Client: The target is the Tox-REase-5 domain-containing protein from Neisseria weixii, possibly just one domain of it: MSVADSSRDSIVPALVYNNPDSNGNHFVKFDGYEILPDGTVQLIDSKTQLPLWSETTQRSTALNLERVANAVKQNPNFKVMYEFPDETSRNDAFEFIRDSGFAKQIQTRVRE

The starting nanobody, numbered sequentially along its chain, is: EVQLVESGGGLVQAGGSLRLSCVASGITSSLFLMAWYRQPPGNERDWVATIVLTLTKYADSVKGRFTVSRDNAKNTLYLQMNSLEPEDTATYYCWDQTRDIWGQGTLVTVSS

Computed backbone of the complex, before any changes:
């Protein structure tokens, strides 16, 4: 499993995981990373908001969150942080992540 | 298959310098997410330094004295330790976060 899957001079932070519903390797890409106080690297995805405005977008968003949560569960040496521009978008995302059952795998914060 | 081997440890007087090496074998891709940890005798393992590409971060206790670097052509991670103090006495370990593998450690003893 790899944080980055590029062999060139550029890095694409990603988590590799197995999807039990399909063959082959899958991965989740992230926008960036940071080094935490304990020395481990945390993966960061910068979002404007989660798409939650319709039943269809809520279902699609929940499937995407499940994919990310599976990647985190299979890569327990990494942590994942979703960043949002304000408390409203962060709170909406947090509530949906929690209610979908993924609060342990996917953390949220306001971007600063 | 993939192994990390630390070397360069030994006995050194306070104020001295030492360079540790961590050589990776069996690796077919670059060392992206690497760290140094140390375990003082009878104590828990402490973070020392992390390198991601060119980004580096250090524990407060070693800032300004220790420098982490990487030579991808040699698959080697380095820790340059200057102005050593008796409190730096520990077994030093390198960690590949992507692969979640540790080296065997190299002992550094700093005498007063």
């Amino acid at each position: 499993m790899s944080v980055a899957d590029s062999s060139r001079d550029s890095i694409v932070p990603a988590l590799v995981y197995n999807n039990p519903d399909s063959n082959g390797n899958h991965f989740v890409k992230f926008d960036g990373y940071e080094i935490l106080p304990d020395g481990t690297v945390q993966l960061i995805d910068s979002k404007t908001q989660l798409p939650l405005w319709s039943e269809t977008t809520q279902r699609s968003t929940a499937l995407n969150l499940e994919r990310v949560a599976n990647a985190v569960k299979q890569n327990p040496n990494f942590k994942v942080m979703y960043e949002f521009p304000d408390e409203t978008s962060r709170n909406d995302a947090f509530e949906f992540i929690r209610d979908s059952g993924f609060a342990k795998q996917i953390q949220t914060r306001v971007r600063e | 298959e993939v192994q990390l081997v630390e070397s360069g440890g030994g006995l050194v007087q306070a104020g001295g310098s030492l360079r540790l090496s961590c050589v990776a074998s069996g690796i077919t891709s670059s060392l992206f997410l690497m760290a140094w940890y140390r375990q003082p005798p009878g104590n828990e393992r402490d973070w020392v330094a992390t390198i991601v590409l060119t980004l580096t971060k250090y524990a407060d206790s070693v800032k300004g004295r220790f420098t982490v670097s990487r030579d991808n052509a040699k698959n080697t991670l380095y820790l340059q330790m200057n102005s050593l103090e008796p409190e730096d006495t520990a077994t030093y370990y390198c960690w590949d976060q992507t692969r979640d593998i540790w080296g065997q450690g190299t002992l550094v003893t700093v005498s007063s």

Consultant: All structures and binding outcomes here are computed predictions, not laboratory measurements.

Client: The binder's K57, in CDR2, lies against target I35 and hydrogen-bonds to its backbone. Its Q97, in CDR3, touches target T40, V41 and F78 and bonds to the V41 and N77 backbones. Does K57→W + Q97→Y weaken or strengthen the grip?

Consultant: It greatly weakens the predicted grip, and no reliable pose emerges. Rigid rings may be unable to reach the backbone as those flexible polar chains do, though either change could be responsible.

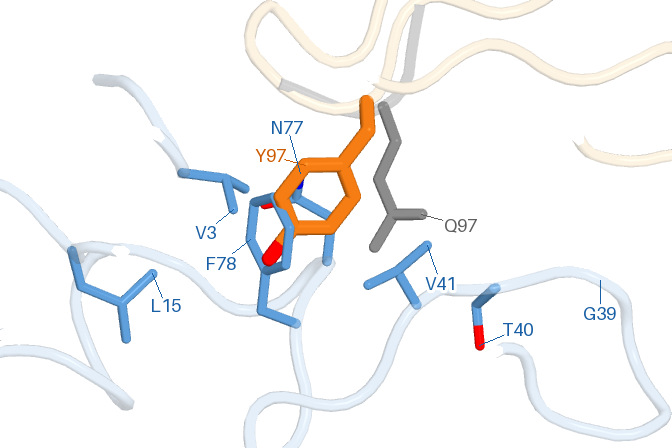
Q97→Y overlaid on the starting pose near target T40, V41, N77 and F78, with the old side chain gray, the new one orange and target residues blue. Each close-up shows one of several predicted models, with close polar atoms joined by dashes; only those that persist from model to model count as bonds in the text.

Client: In CDR2, L55 rests on target Y33 and I35, while T56 grazes I35. Does L55→S + T56→V leave affinity intact?

Consultant: No, predicted affinity actually increases, making this the running best. S55 only brushes target Y33, V56 makes no lasting contact, and binder W47 leaves target P37. These thinner contacts don't explain the gain, and neither change can take the credit alone.

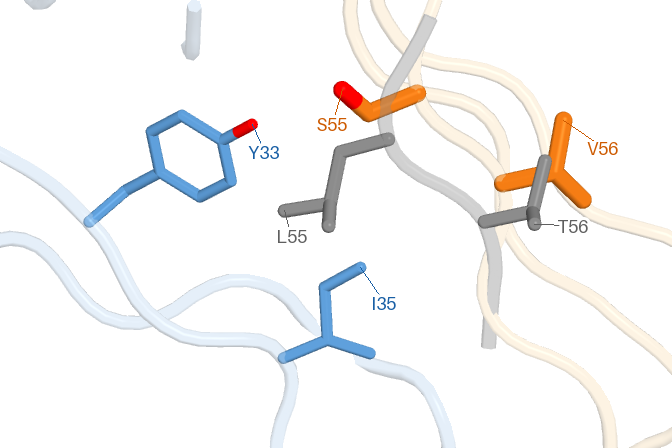
L55→S + T56→V beside target Y33 and I35.

Client: F32, in CDR1, now touches target A4, and Q97 keeps its original contacts. Is F32→L + Q97→V an improvement?

Consultant: No, a predicted regression. L32 has no stable partner. V97 keeps target F78 and a bond to N77 through its own backbone, but loses T40 and V41. Binder T50 also loses its bond to target G39. Valine's lack of a polar tip may contribute, although the leucine clouds the comparison.

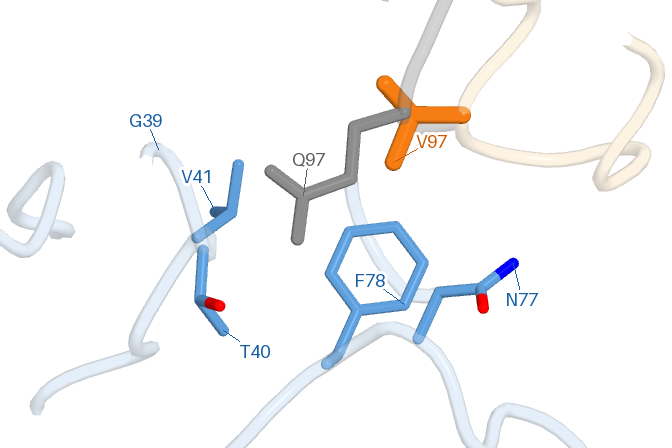
F32→L + Q97→V, showing position 97 near target T40, V41, N77 and F78.

Client: L53 in CDR2 skims target I11, and W95 in CDR3 sits against target T40. Quick question: does L53→R + W95→M bind better?

Consultant: No, it is predicted to bind worse. R53 contacts target D9 and I11 and bonds to the D9 backbone, but M95 holds nothing consistently. Binder T50 and K57 lose their bonds to the target backbone, which may outweigh the new one.

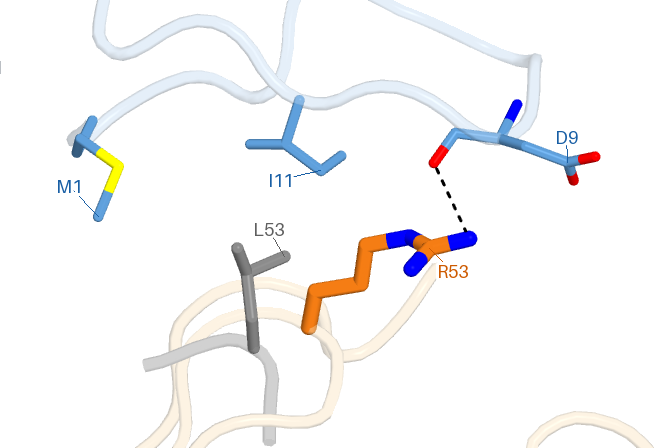
L53→R + W95→M, showing position 53 near target D9 and I11.

Client: How does Q97→I alone fare against the running best, given the glutamine's contacts with target T40, V41, N77 and F78?

Consultant: It fares worse in the prediction. Like valine, I97 keeps F78 and the main-chain bond to N77 but gives up T40 and V41. Binder D100 gains a bond to target N77, while binder L33, T50 and V52 lose contacts with target V41, G39 and I35, respectively. In this setting, the glutamine seems to help seat its neighbors.

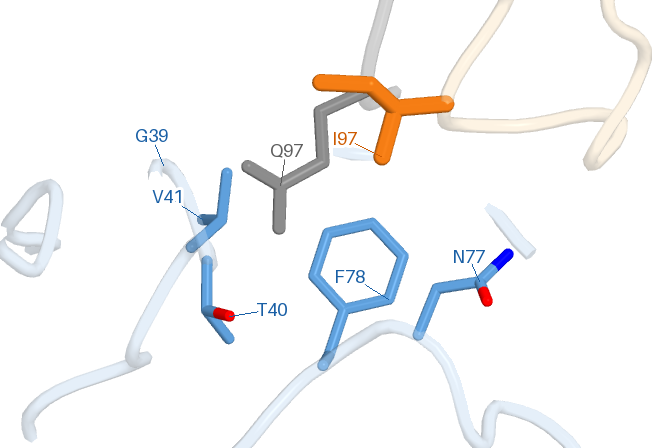
Q97→I near target T40, V41, N77 and F78.

Client: Does Q97→K, replacing that same link to the target's V41 and N77 backbones, weaken or strengthen the grip?

Consultant: It sharply weakens the modelled grip, leaving no trustworthy pose. Glutamine's amide both donates and accepts hydrogen bonds, whereas lysine's tip only donates. Its charge may also be costly beside the target's nonpolar V41 and F78.

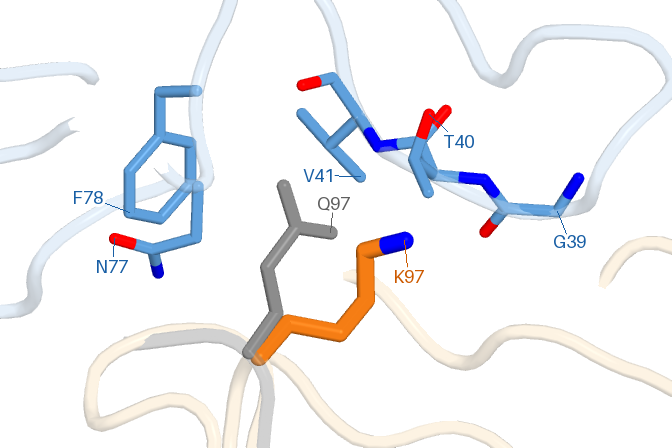
Q97→K overlaid on the running best's pose near target V41, N77 and F78.

Client: The binder's L33, in CDR1, nestles against target V41 and F78. Does L33→V leave affinity intact?

Consultant: No, predicted affinity rises, and this becomes the running best. V33 keeps both partners and adds target M1. Binder F32 also gains target S2, and binder T98 gains target F78. A shorter hydrophobic side chain probably lets the surrounding loops settle closer.

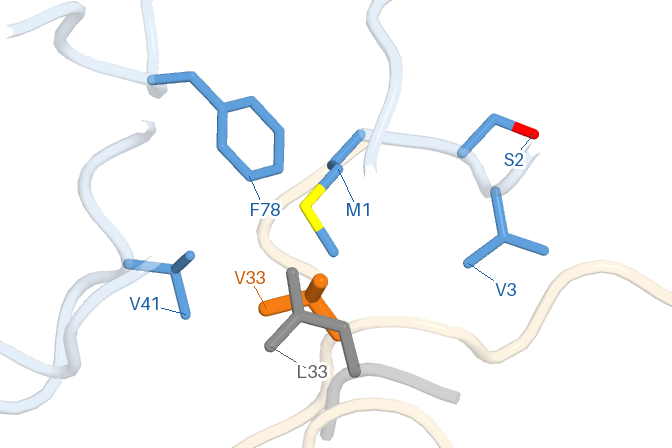
L33→V near target M1, V41 and F78.

Client: D100, in CDR3, leans on target N77. Does D100→Q represent an improvement?

Consultant: No, the prediction is a regression. Q100 keeps that contact and even adds a hydrogen bond to N77, so the contacts don't explain the loss. Aspartate's charge or shorter length may matter to the loop.

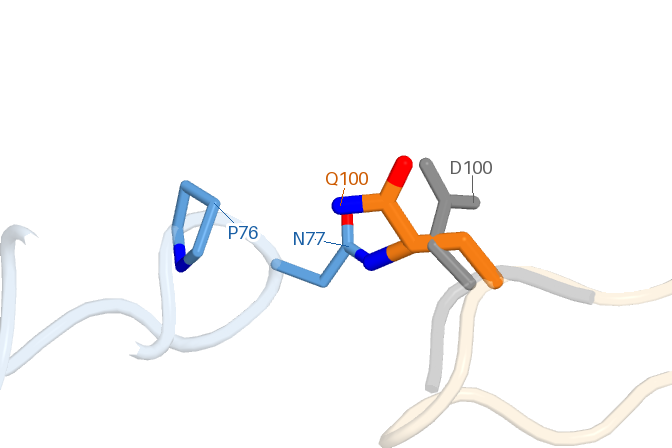
D100→Q beside target P76 and N77.

Client: F32 now lies against target S2 and V3. Does F32→M make the binder bind better?

Consultant: No, predicted binding stays about the same, so F32 remains. M32 has no persistent contact with the target, which suggests that the ring's contacts add little.

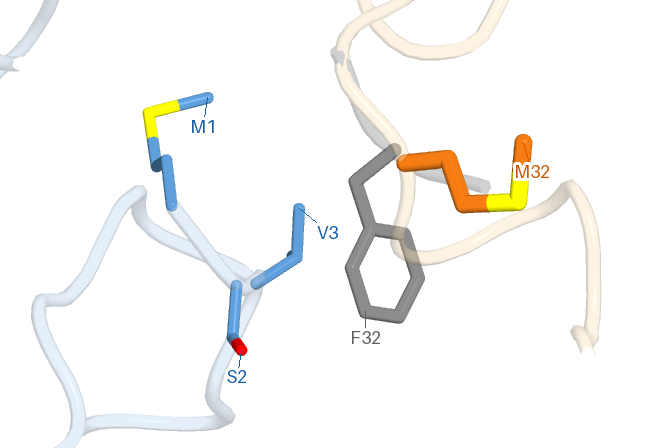
F32→M near target M1, S2 and V3.

Client: K57 still touches target I35 and bonds to its backbone. How does K57→I compare with the running best?

Consultant: It is predicted to fare worse. I57 touches I35 but has no side-chain donor for the bond. Binder V52 also loses I35, although binder L53 gains target I11. Hydrophobic contact alone seems insufficient at position 57.

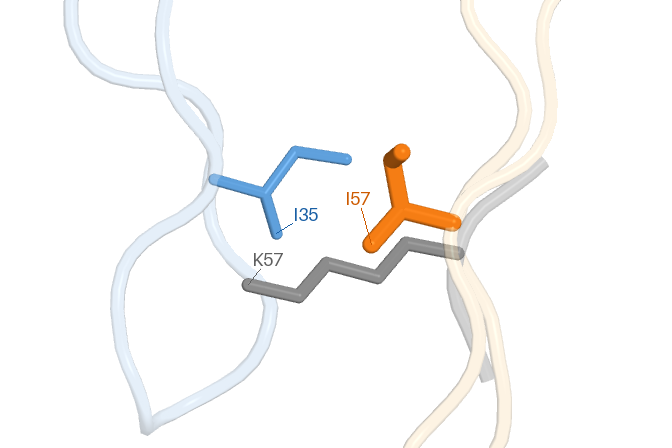
K57→I beside target I35.

Client: V52, in CDR2, sits against target Y33 and I35, and K57 has its bond to I35. Does V52→A + K57→R weaken or strengthen the grip?

Consultant: It weakens the predicted grip. A52 keeps both partners and bonds to Y33 through its own backbone. R57 retains the I35 bond and extends to target L36 and P37, while binder W47 loses I35. The mostly richer contacts don't explain the drop. Alanine may fill the space poorly, but its effect isn't isolated.

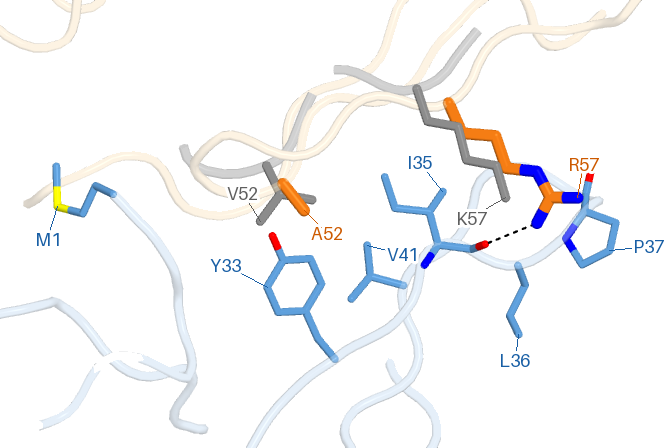
V52→A + K57→R near target Y33, I35, L36 and P37.

Client: With V52 on target Y33 and I35, and D100 on target N77, does V52→E + D100→S leave affinity intact?

Consultant: No, predicted affinity drops steeply, and the binder finds no convincing placement. Burying glutamate against a hydrophobic surface is a plausible cause, but losing the aspartate could also count.

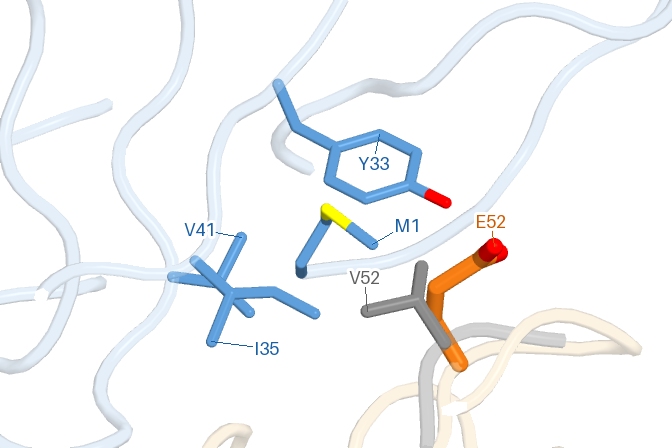
V52→E + D100→S, showing position 52 overlaid on the running best's pose near target Y33, I35 and V41.

Client: Is V52→T + D100→R, at those same contacts with target Y33, I35 and N77, an improvement?

Consultant: No, it is a large predicted regression, again without a dependable pose. Threonine has valine's shape but brings a hydroxyl to a greasy patch, while arginine reverses the charge at 100. Either could be the trouble.

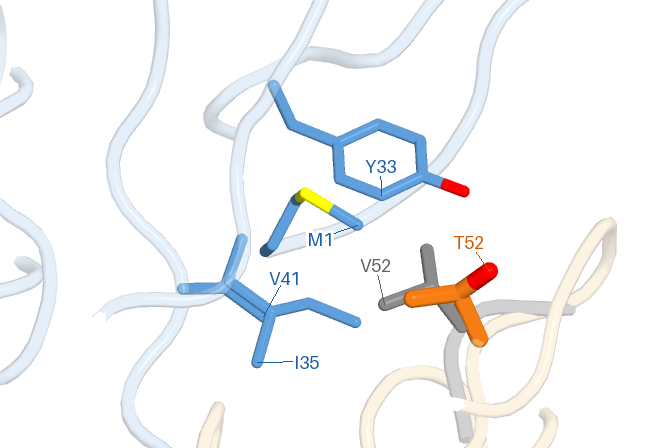
V52→T + D100→R, showing position 52 overlaid on the running best's pose near target Y33, I35 and V41.

Client: T98, in CDR3, touches target M1 and F78 and bonds to the M1 backbone. V52 still meets target Y33 and I35. Does V52→F + T98→Q bind better?

Consultant: No, the computed binding is worse. Q98 preserves the threonine's contacts. F52 bonds to Y33 through its backbone and reaches target V3, P13 and V41, but leaves I35. Binder W47 loses I35 too, and binder V33 loses target M1. The bulky ring may shift the fit, though the glutamine could share the blame.

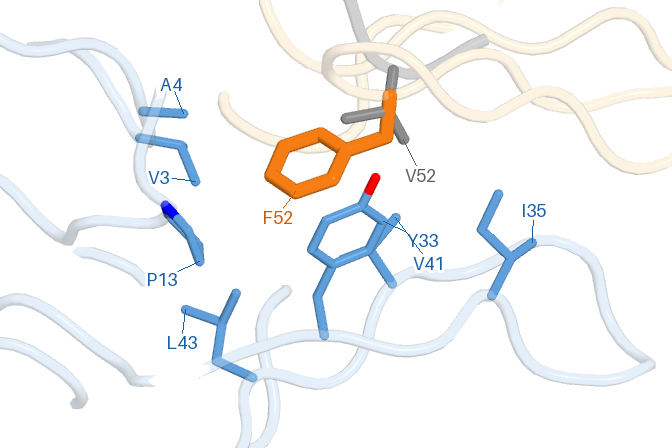
V52→F + T98→Q, showing position 52 among target V3, P13, Y33, I35 and V41.

Client: F32 touches target S2 and V3. T50, in CDR2, rests against target I35 and bonds to the G39 backbone. How does F32→Y + T50→D fare?

Consultant: Far worse in the prediction, with no credible pose. Aspartate at 50 would put a charge beside I35 and remove a hydroxyl that can donate to the target backbone. That makes it the likelier culprit, though this pair alone cannot show it.

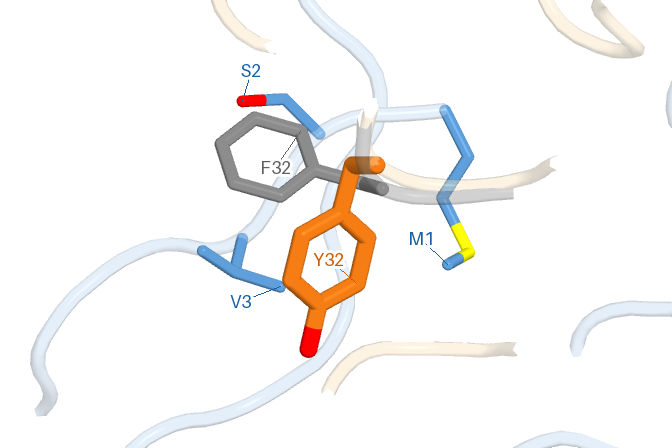
F32→Y + T50→D, showing position 32 overlaid on the running best's pose near target M1, S2 and V3.

Client: Does F32→Y by itself, at the contact with target S2 and V3, weaken or strengthen the grip?

Consultant: Neither, the predicted grip is essentially unchanged, and the running best stands. Y32 keeps both contacts. Since tyrosine is tolerated, T50→D probably drives the previous mutant's collapse.

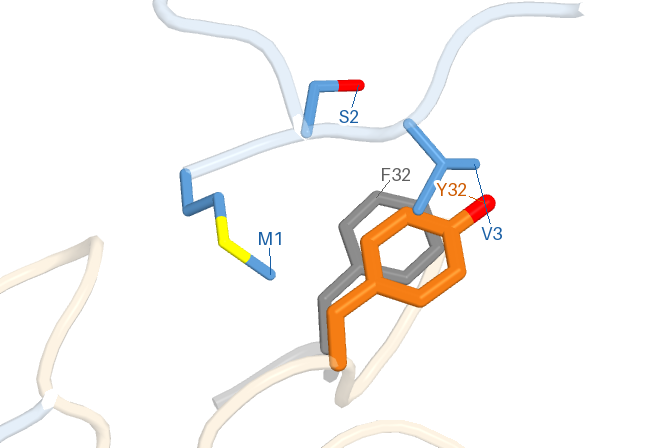
F32→Y near target M1, S2 and V3.

Client: S55 has only a glancing contact with target Y33. Does S55→T leave affinity intact?

Consultant: Yes, predicted affinity is intact, and serine stays. T55 touches Y33 just as lightly, so the added methyl apparently finds little to do.

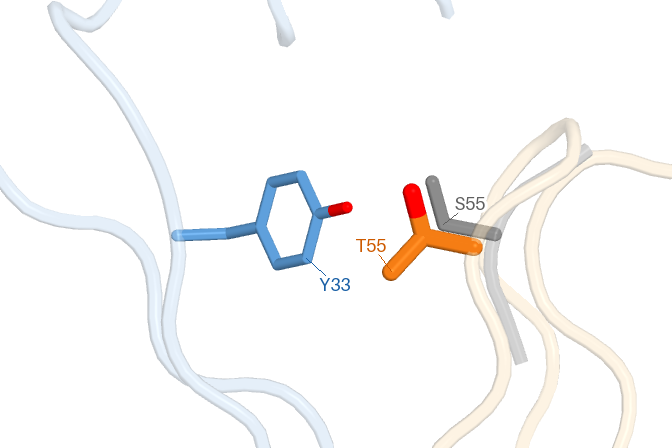
S55→T beside target Y33.

Client: K57 holds target I35, while Q97 touches target T40, V41 and F78 and bonds to the V41 and N77 backbones. Is K57→R + Q97→I an improvement?

Consultant: Yes, a predicted improvement, and the new running best. R57 keeps the I35 bond and adds target L36 and P37. I97 gives up T40 and V41 but lies against N77 and F78, bonding to N77 through its own backbone. Binder V52 and S55 gain bonds to target Y33, while binder Y37 loses its bond to target D38.

Both changes appear in earlier losing mutants, but R57 now has valine at 52, and I97 has V33 and R57. A better-seated CDR2 may offset the lost glutamine bonds, though neither change earns the credit alone.

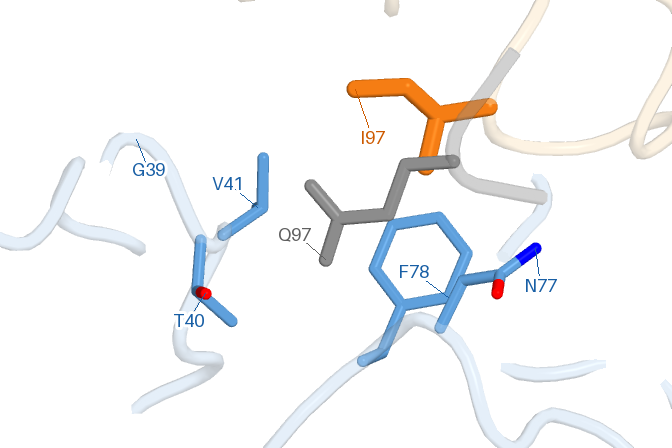
K57→R + Q97→I, showing position 97 near target V41, N77 and F78.

Client: R57 spans target I35, L36 and P37 and bonds to the I35 backbone. Does R57→W bind better?

Consultant: No, it is predicted to bind worse. W57 touches target Y33 and I35 but loses the bond, along with L36 and P37. Binder T50 and V52 also lose their bonds to target G39 and Y33. As with isoleucine, this suggests that position 57 needs a flexible hydrogen-bond donor.

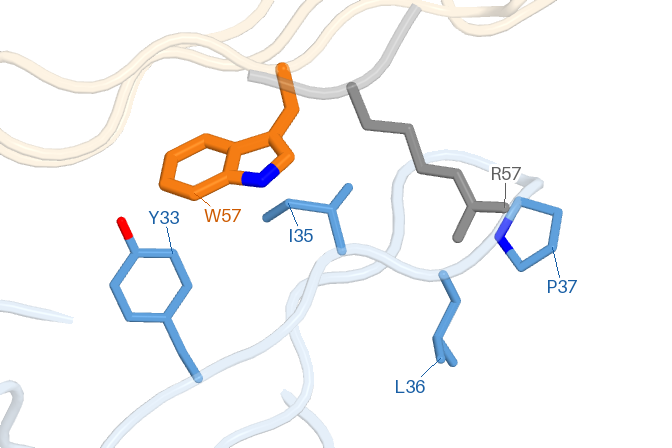
R57→W near target Y33, I35, L36 and P37.

Client: Which design comes out best overall?

Consultant: The one carrying L33→V + L55→S + T56→V + K57→R + Q97→I. It has a confidently modelled interface and is predicted to bind far better than the start: EVQLVESGGGLVQAGGSLRLSCVASGITSSLFVMAWYRQPPGNERDWVATIVLTSVRYADSVKGRFTVSRDNAKNTLYLQMNSLEPEDTATYYCWDITRDIWGQGTLVTVSS

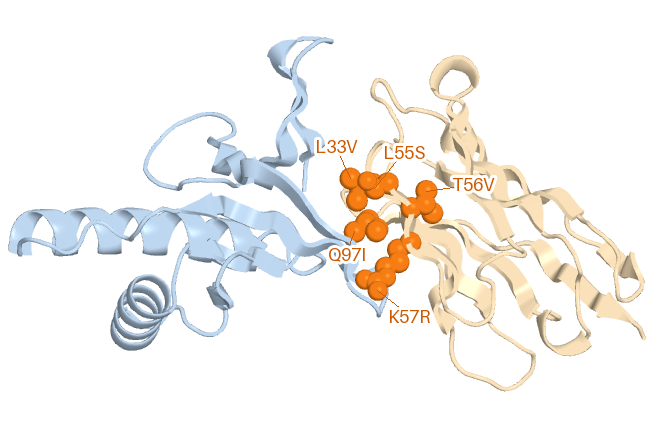
The final complex, with the target pale blue, the binder pale orange and side chains that differ from the start as orange spheres.

Client: What does this target want from a binder?

Consultant: The predictions favor a CDR2 that combines hydrophobic contact around target Y33 and I35 with bonds to the target backbone. That means threonine at binder 50, bonding to target G39, and a long donor, arginine or lysine, at 57, bonding to I35. Valine is favored at 52, although its alternatives all come with a second change. Serine or threonine suits 55. Alongside, binder L53 meets target V3, I11 and Y33, and framework W47 covers target P37 to G39.

Around target M1, N77 and F78, the predictions favor a compact valine at binder 33, with W95, T98 and D100 retained. Position 97 depends on context, preferring glutamine in the earlier setting and accepting isoleucine alongside V33 and R57. Position 32 tolerates phenylalanine, tyrosine or methionine.

They disfavor lysine at 97, isoleucine or tryptophan at 57, glutamine at 100 and probably aspartate at 50. Polar or bulky residues at 52 are suspect, and an extra contact or hydrogen bond does not by itself mean better predicted binding.